Q: The target is a YhcH/YjgK/YiaL family protein from Eubacteriales: MIYDKRAELARYFGLSPNLDAAIRFLQTTDLTALPMGRTEIPGGDIYYNHFTYTTALISQSSLFEAHERYLDLHIVLSGCEQVALAPVESLDEAEVRADEDSTMYLGTPEYSVTLDQNRFLLVFPGEGHLPKLSDSVPMNIDKLVLKIPC

The starting binder is a nanobody, numbered sequentially along its chain: EVQLVESGGGVVQPGGSLRLSCAASGFTYKFDFMYWYRQAAGIERELIASIDFLGKTDYADSVKGRFTISRDNSENTMYLQMNSLRAEDTGLYYCVKVVFWEDDLGELDFAGHWGQGTLVTVSS

The two are predicted to dock like this:
């Protein structure tokens, strides 16, 4: 997993061609004009989901998702959320959804990060994650998740 | 919409037992977690017991060995069996249900639902 300043995205060029394409898209595109829903990005089978939600407070035990075929690049356009994180080795496998590149895991977070307009979160395969959390009060979030093939 | 109704609270003597129920209505979800919280006067709410959709339970140290959480999926009801009650167990008891699903974009989503609470008083 990579958690860093949005302004430092260019630091991560050279890890893969698909990630490079995603970073270039973010650098050259007016993100305020992006349509809601799923949209494909030219070159490399990359797409993004653009959606909104309200954060919520959740209990100690939780459900996490992890992927095998895609990286998730989380970009907050407005608002502030917590993302709970745990390696899948510390969690109990609950359901495999191979057709959807998703496996559900049960357990407690190892740590959490704050995600807002000034940060990004890049989630690698085998990393359990649960976004959409709040510290104390609900927050409205406007978010992109770029799905980047490994 | 999910709605939760607690019942079974009341007045009981120290050392006694109560069984709380939490009846849920609305859509059923495959991935759900159910919880009991309690709140004594002047204190923050305390998570005391949890049960996941596979039936795995967990308890706060303050209630381990005395309280048992269970669920009956056929009746969409969760229970809290409280034994060996102490004055410190007095408070308002809430059931909570957190449900998870995948939305139209394939993104994981969730919602939490709270009951109104049922009062437990342990006094001589």
């Amino acid at each position: 997993m990579i958690y860093d300043k949005r302004a430092e995205l260019a630091r991560y060029f050279g890890l893969s061609p698909n990630l490079d394409a995603a970073i270039r898209f973010l650098q050259t595109t007016d993100l305020t004009a992006l349509p809601m829903g799923r949209t494909e990005i030219p070159g490399g089978d990359i797409y993004y989901n653009h959606f909104t939600y309200t954060t919520a407070l959740i209990s100690q035990s939780s459900l996490f998702e992890a992927h095998e075929r895609y990286l998730d690049l989380h970009i907050v356009l407005s608002g502030c959320e917590q993302v709970a994180l745990a390696p899948v080795e510390s969690l109990d496998e609950a359901e495999v959804r191979a057709d959807e590149d998703s496996t559900m895991y049960l357990g407690t977070p190892e740590y959490s990060v704050t995600l807002d307009q000034n940060r990004f979160l890049l989630v690698f395969p085998g990393e359990g994650h649960l976004p959409k959390l709040s510290d104390s009060v609900p927050m409205n979030i406007d978010k992109l998740v770029l799905k980047i093939p490994c | 919409e999910v709605q939760l109704v607690e019942s079974g609270g009341g007045v009981v003597q120290p050392g006694g037992s109560l069984r709380l129920s939490c009846a849920a209505s609305g859509f059923t979800y495959k991935f759900d977690f159910m919880y009991w919280y309690r709140q004594a006067a002047g204190i923050e709410r305390e998570l005391i017991a949890s049960i996941d959709f596979l039936g795995k339970t967990d308890y706060a140290d303050s209630v381990k060995g005395r309280f048992t959480i269970s669920r009956d999926n056929s009746e969409n009801t969760m229970y809290l069996q409280m034994n060996s009650l102490r004055a410190e167990d007095t408070g308002l008891y809430y059931c909570v249900k957190v449900v998870f699903w995948e939305d139209d974009l394939g993104e994981l989503d969730f919602a939490g639902h709270w009951g109104q609470g049922t009062l437990v008083t342990v006094s001589s």

How does it sit?

A: Its F31, F33 and F53 gather around target L63, while its K30 and K56 pair with target E95 and D92. CDR3 covers target F51, I58 and L130 and forms salt bridges with target R97 and K132. All structures and binding effects here are computed, not measured.

Q: Compare D52→N/F53→P with the start: which is predicted to bind more tightly?

A: The variant, which becomes the parent sequence. In CDR2, proline keeps the contact with target L106 but gives up target L63 and A94; residue 52 only grazes target L106 either way. These contacts don't explain the gain.

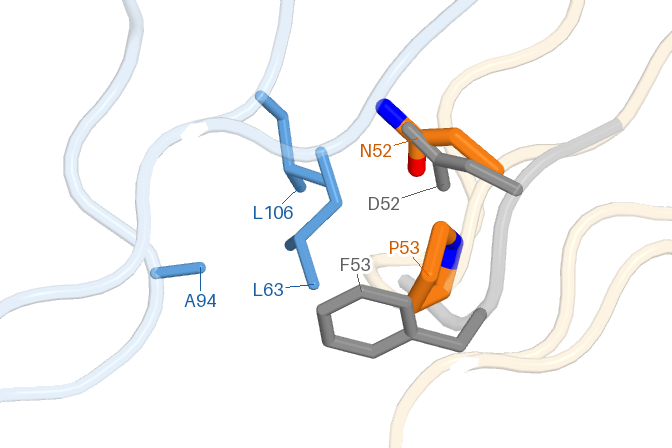
D52→N/F53→P near target L63, A94 and L106, with old side chains gray, new ones orange and target residues blue. These views use one predicted model apiece and draw its polar contacts as dashes; a bond that most other predictions lack is treated as absent in the text.

Q: Is F100→Y/F110→I a stronger or weaker predicted binder than the parent sequence?

A: About on par, so it isn't kept. In CDR3, tyrosine rests on target L63 and L130 as phenylalanine does. The smaller I110 retains target A56 and K132 but loses target I58, L130 and L133.

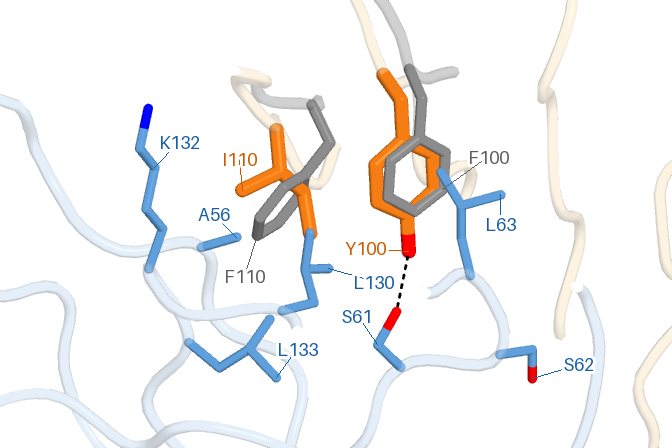
F100→Y/F110→I near target A56, L63, L130 and K132.

Q: Does F31→R/Y35→L favor binding or disfavor it?

A: The prediction strongly disfavors it. In CDR1, R31 forms a salt bridge with target E95 but gives up the ring's packing against target L63 and M104. L35 loses tyrosine's hydrogen bond to the target S61 backbone. A charge pair may be poor compensation.

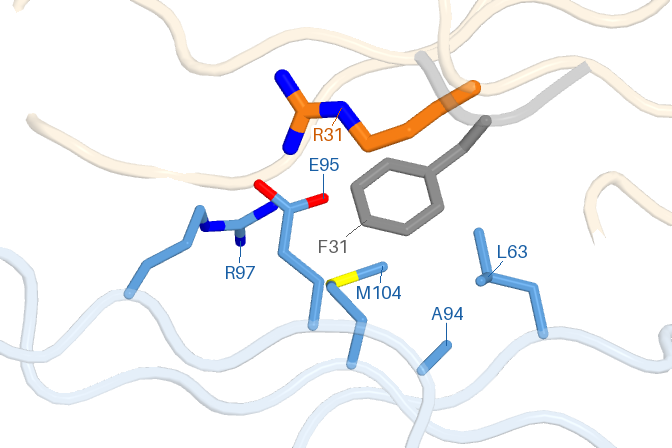
F31→R near target L63, E95 and M104.

Q: What's the binding verdict on F33→H/E107→W?

A: Unfavorable: much weaker predicted binding. In the parent sequence, F33 lies against target L63 and L106, and E107 hydrogen-bonds to target N49 and pairs with target K147. Histidine is more polar, and tryptophan trades charge for bulk, but the design can't be placed reliably, so its contacts are unknown.

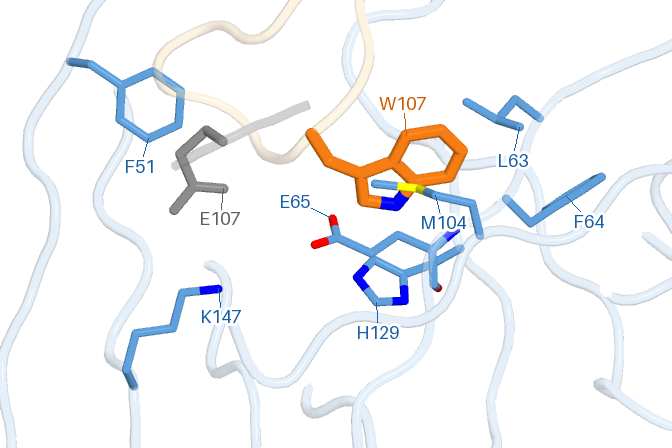
E107→W laid onto the parent pose, near target F51, E65 and K147.

Q: Is F31→K/F110→E deleterious to binding?

A: Yes, severely so in the prediction, with no dependable pose. Charges replace rings that cover target L63 and M104 on one side and target I58 and L130 on the other, and burying them there is probably costly.

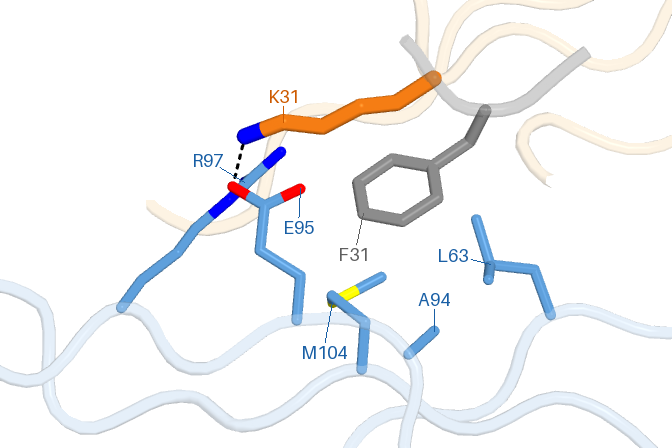
F31→K near target L63, E95 and M104.

Q: Which is expected to bind more tightly, F31→R/F33→S or the parent sequence?

A: The parent sequence, by far. Both CDR1 rings on target L63 give way to polar side chains. Lost hydrophobic cover is a plausible cause, though the design's placement is uncertain.

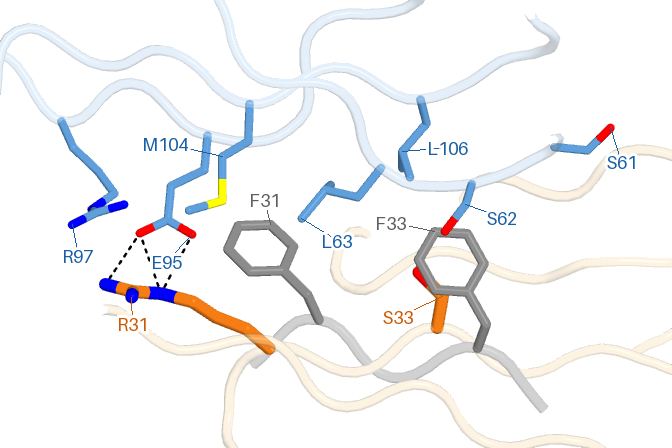
F31→R/F33→S near target S62, L63, E95 and L106.

Q: Is K30→N/L108→D a stronger or weaker binder?

A: Far weaker, as modelled, and without a settled pose. N30 lacks the charge that pairs with target E95, and D108 puts an acid where leucine meets target L63 and M104. Either could be responsible.

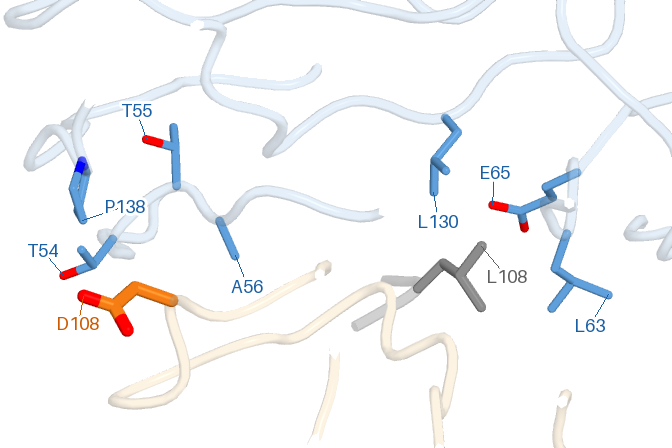
L108→D laid onto the parent pose, near target L63, E65 and L130.

Q: Does K56→S/F100→V help binding or hurt it?

A: It is predicted to hurt greatly. S56 loses the salt bridge to target D92. V100 still touches target L63 but, unlike the ring, falls short of target L130. Their separate costs are unclear.

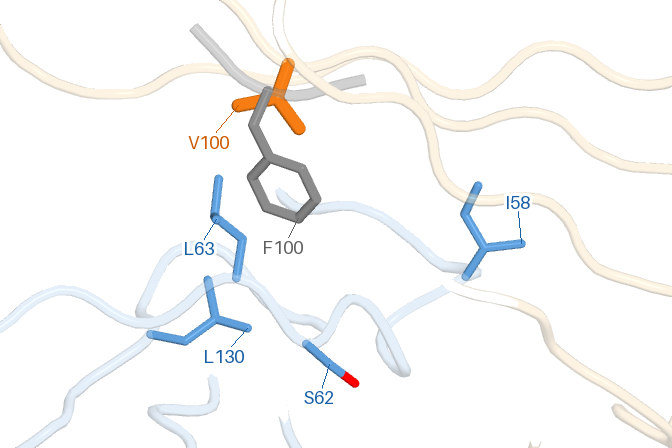
F100→V near target I58, L63 and L130.

Q: What's the verdict on E102→R/F110→I?

A: Much weaker computed binding, with no trustworthy contacts. E102 forms a salt bridge with target R97, so arginine may turn attraction into repulsion. I110 also appears in an earlier neutral design, which points suspicion toward R102.

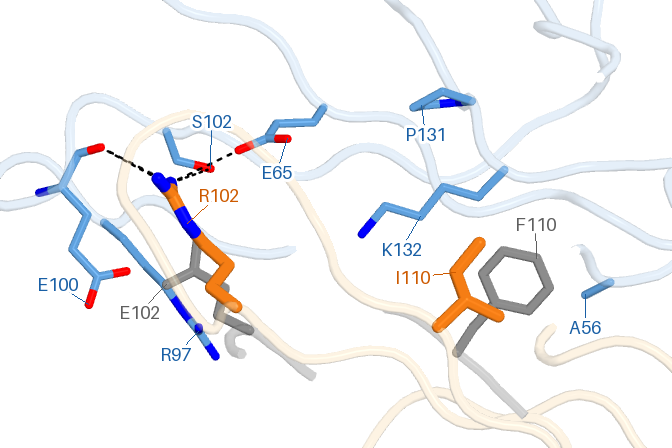
E102→R/F110→I near target A56, R97, E100 and K132.

Q: Is E102→N/E107→M deleterious?

A: Yes, predicted binding drops sharply. Neutralizing these CDR3 acids removes the charges that pair with target R97 and K147. That may explain the drop, but the new pose is unresolved.

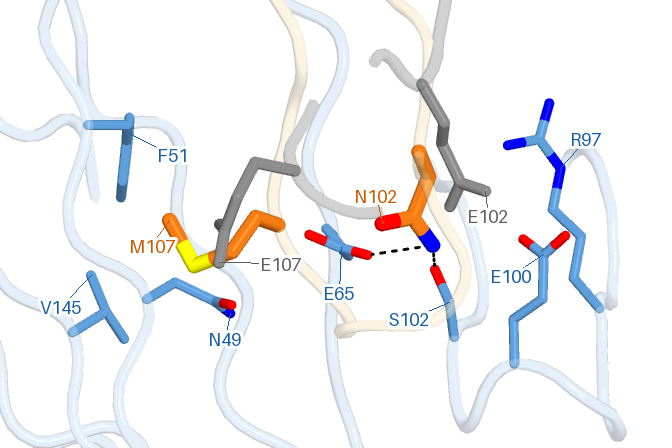
E102→N/E107→M near target N49, F51 and R97.

Q: Between P53→F/F110→P and the parent sequence, which binds more tightly?

A: The parent sequence, by a wide predicted margin. The ring returns to position 53, beside target L106, while P110 removes a ring from target I58 and L130 and may distort CDR3. Without a reliable pose, that remains conjecture.

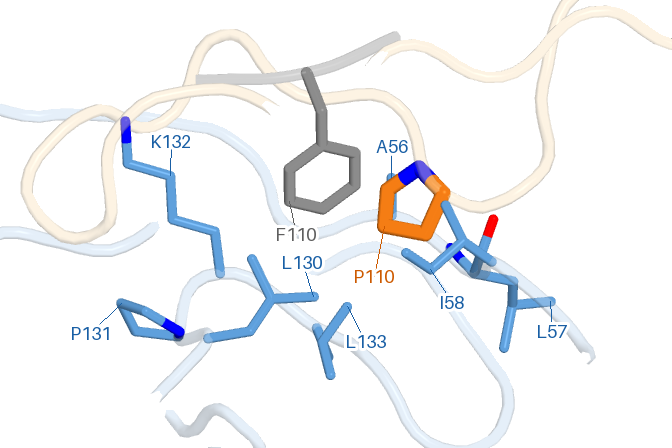
F110→P laid onto the parent pose, near target A56, I58 and L130.

Q: Is L54→R/F110→I stronger or weaker?

A: Stronger in the prediction, and it becomes the parent sequence. Where leucine touches only target L106, R54 also reaches target A94 and hydrogen-bonds to the target E93 backbone. I110 again sheds target I58, L130 and L133. The new CDR2 contacts may help, though neither change is tested alone.

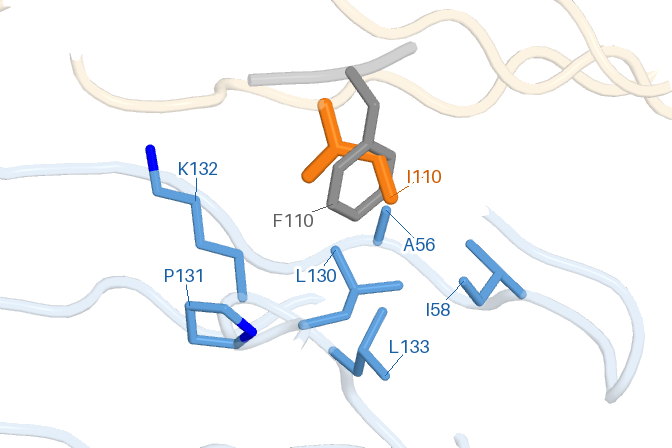
F110→I near target A56, I58, L130 and K132.

Q: Does L108→F/D109→G favor binding or disfavor it?

A: It disfavors modelled binding. F108 keeps target M104 and the backbone hydrogen bond to target K132, but leaves target L63. Glycine gives up D109's salt bridge to target K132 and may loosen the loop.

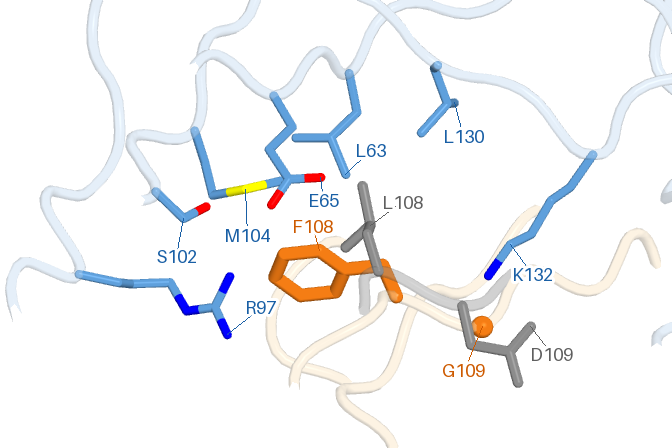
L108→F/D109→G near target L63, M104 and K132.

Q: What's the binding verdict on F33→D/G112→D?

A: Favorable: stronger predicted binding, so both changes join the parent sequence. D33 trades the ring's packing on target L63 and L106 for hydrogen bonds to the backbone and side chain of target S62. Where glycine only brushes target A56, D112 rests against target A56 and L57 and hydrogen-bonds to the latter's backbone. Short acceptors seem to suit this target loop.

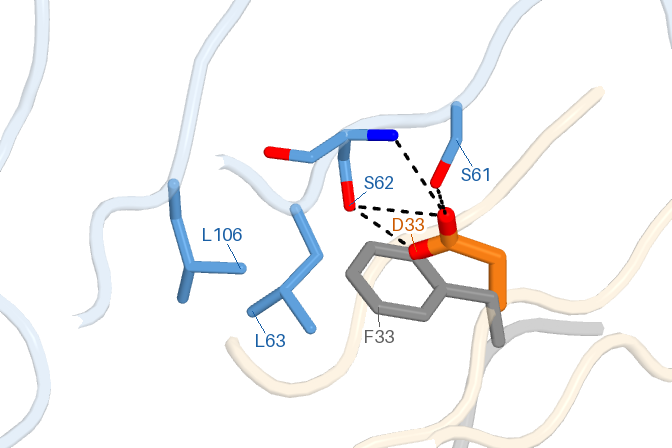
F33→D near target S61, S62, L63 and L106.

Q: Is Y35→N/L108→F deleterious?

A: No, it is predicted to be neutral, and isn't kept. N35 loses tyrosine's hydrogen bond, now to the target Q60 backbone. F108 retains target L63 and M104 while exchanging target E65 for target R97, so a ring seems tolerable here.

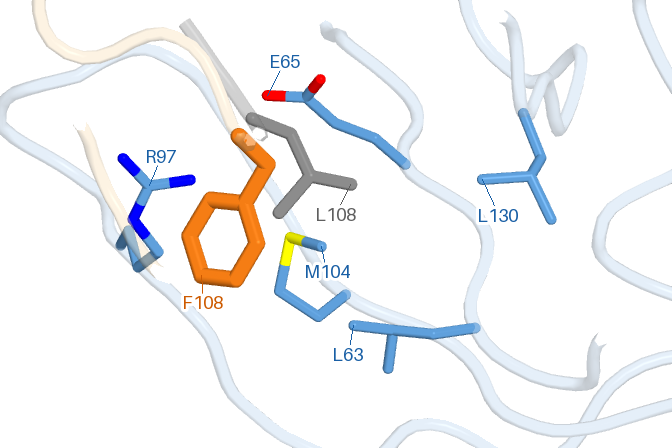
L108→F near target L63, E65, R97 and M104.

Q: Compare Y35→N/P53→F with the parent sequence: which should bind more tightly?

A: The prediction prefers the parent sequence. N35 again loses its hydrogen bond, and F53 reaches only target L106, as proline does. Nearby, binder K30, F31 and D33 each lose some packing, hinting that the ring unsettles CDR1.

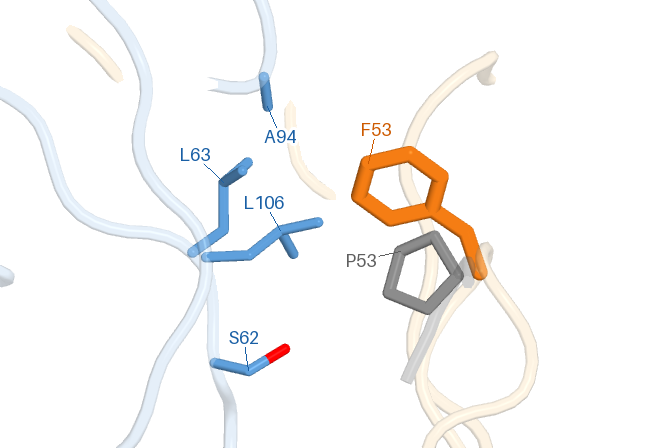
P53→F near target L63, A94 and L106.

Q: Is R54→E/V98→I a stronger or weaker binder?

A: It is expected to be far weaker, and its placement is unclear. Glutamate can't donate arginine's hydrogen bond to the target E93 backbone and may be repelled by that acidic strand. I98 adds bulk where valine meets target I58, which could also matter.

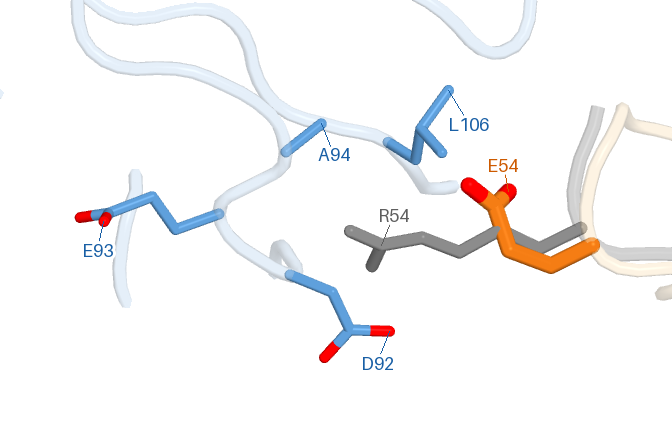
R54→E laid onto the parent pose, near target D92, E93 and A94.

Q: Does Y35→N/A111→E favor binding or disfavor it?

A: Neither, it seems from the prediction, so the parent sequence stays. Residue 111 makes no lasting target contact before or after, and the hydrogen bond from binder Y35 to target Q60 again appears dispensable.

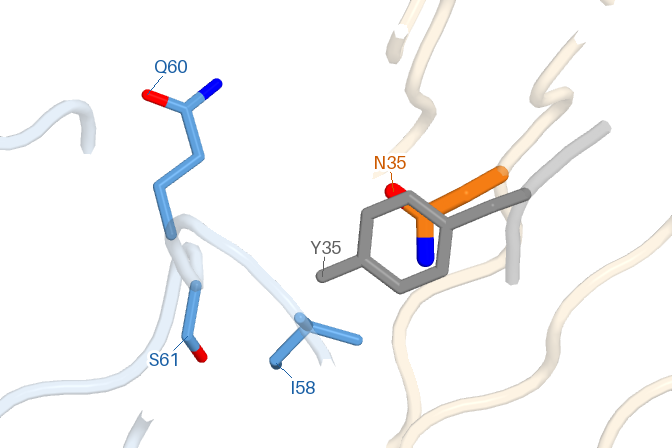
Y35→N near target I58, Q60 and S61.

Q: Which design is best overall?

A: The one carrying F33→D/D52→N/F53→P/L54→R/F110→I/G112→D, with a confidently modelled interface and far better predicted binding than the start: EVQLVESGGGVVQPGGSLRLSCAASGFTYKFDDMYWYRQAAGIERELIASINPRGKTDYADSVKGRFTISRDNSENTMYLQMNSLRAEDTGLYYCVKVVFWEDDLGELDIADHWGQGTLVTVSS

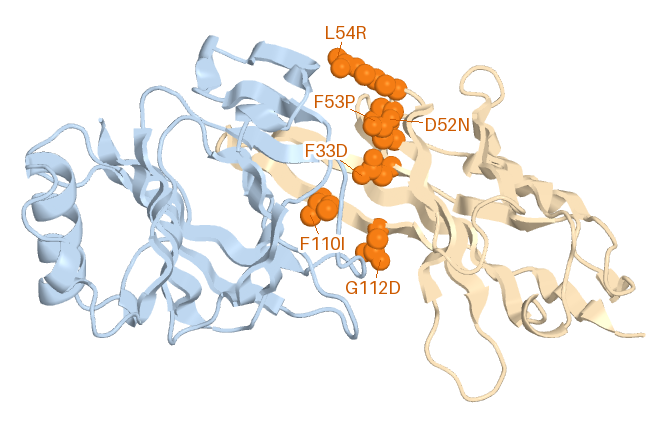
The final complex, with the target pale blue, the binder pale orange and side chains that differ from the start as orange spheres.

Q: What does this target want from a binder?

A: The predictions favor a hydrophobic center, with binder F31, F100 and L108 covering the patch formed by target L63, M104 and L130. Beside it, compact P53 and I110 suffice.

Around that center they favor matched polar groups. Binder R54 donates a hydrogen bond to the acidic strand at target E93, and binder D33 and D112 bond to the loop holding target S62 and L57. Binder K30, E102 and D109 meet opposite charges at target E95, R97 and K132, while binder E107 hydrogen-bonds to target N49.

Because the changes come in pairs, each position's role is an inference. Still, the predictions argue against charge at binder positions 31 and 108, a small side chain at 100, an acid at 54, proline at 110, and removing the CDR3 acids.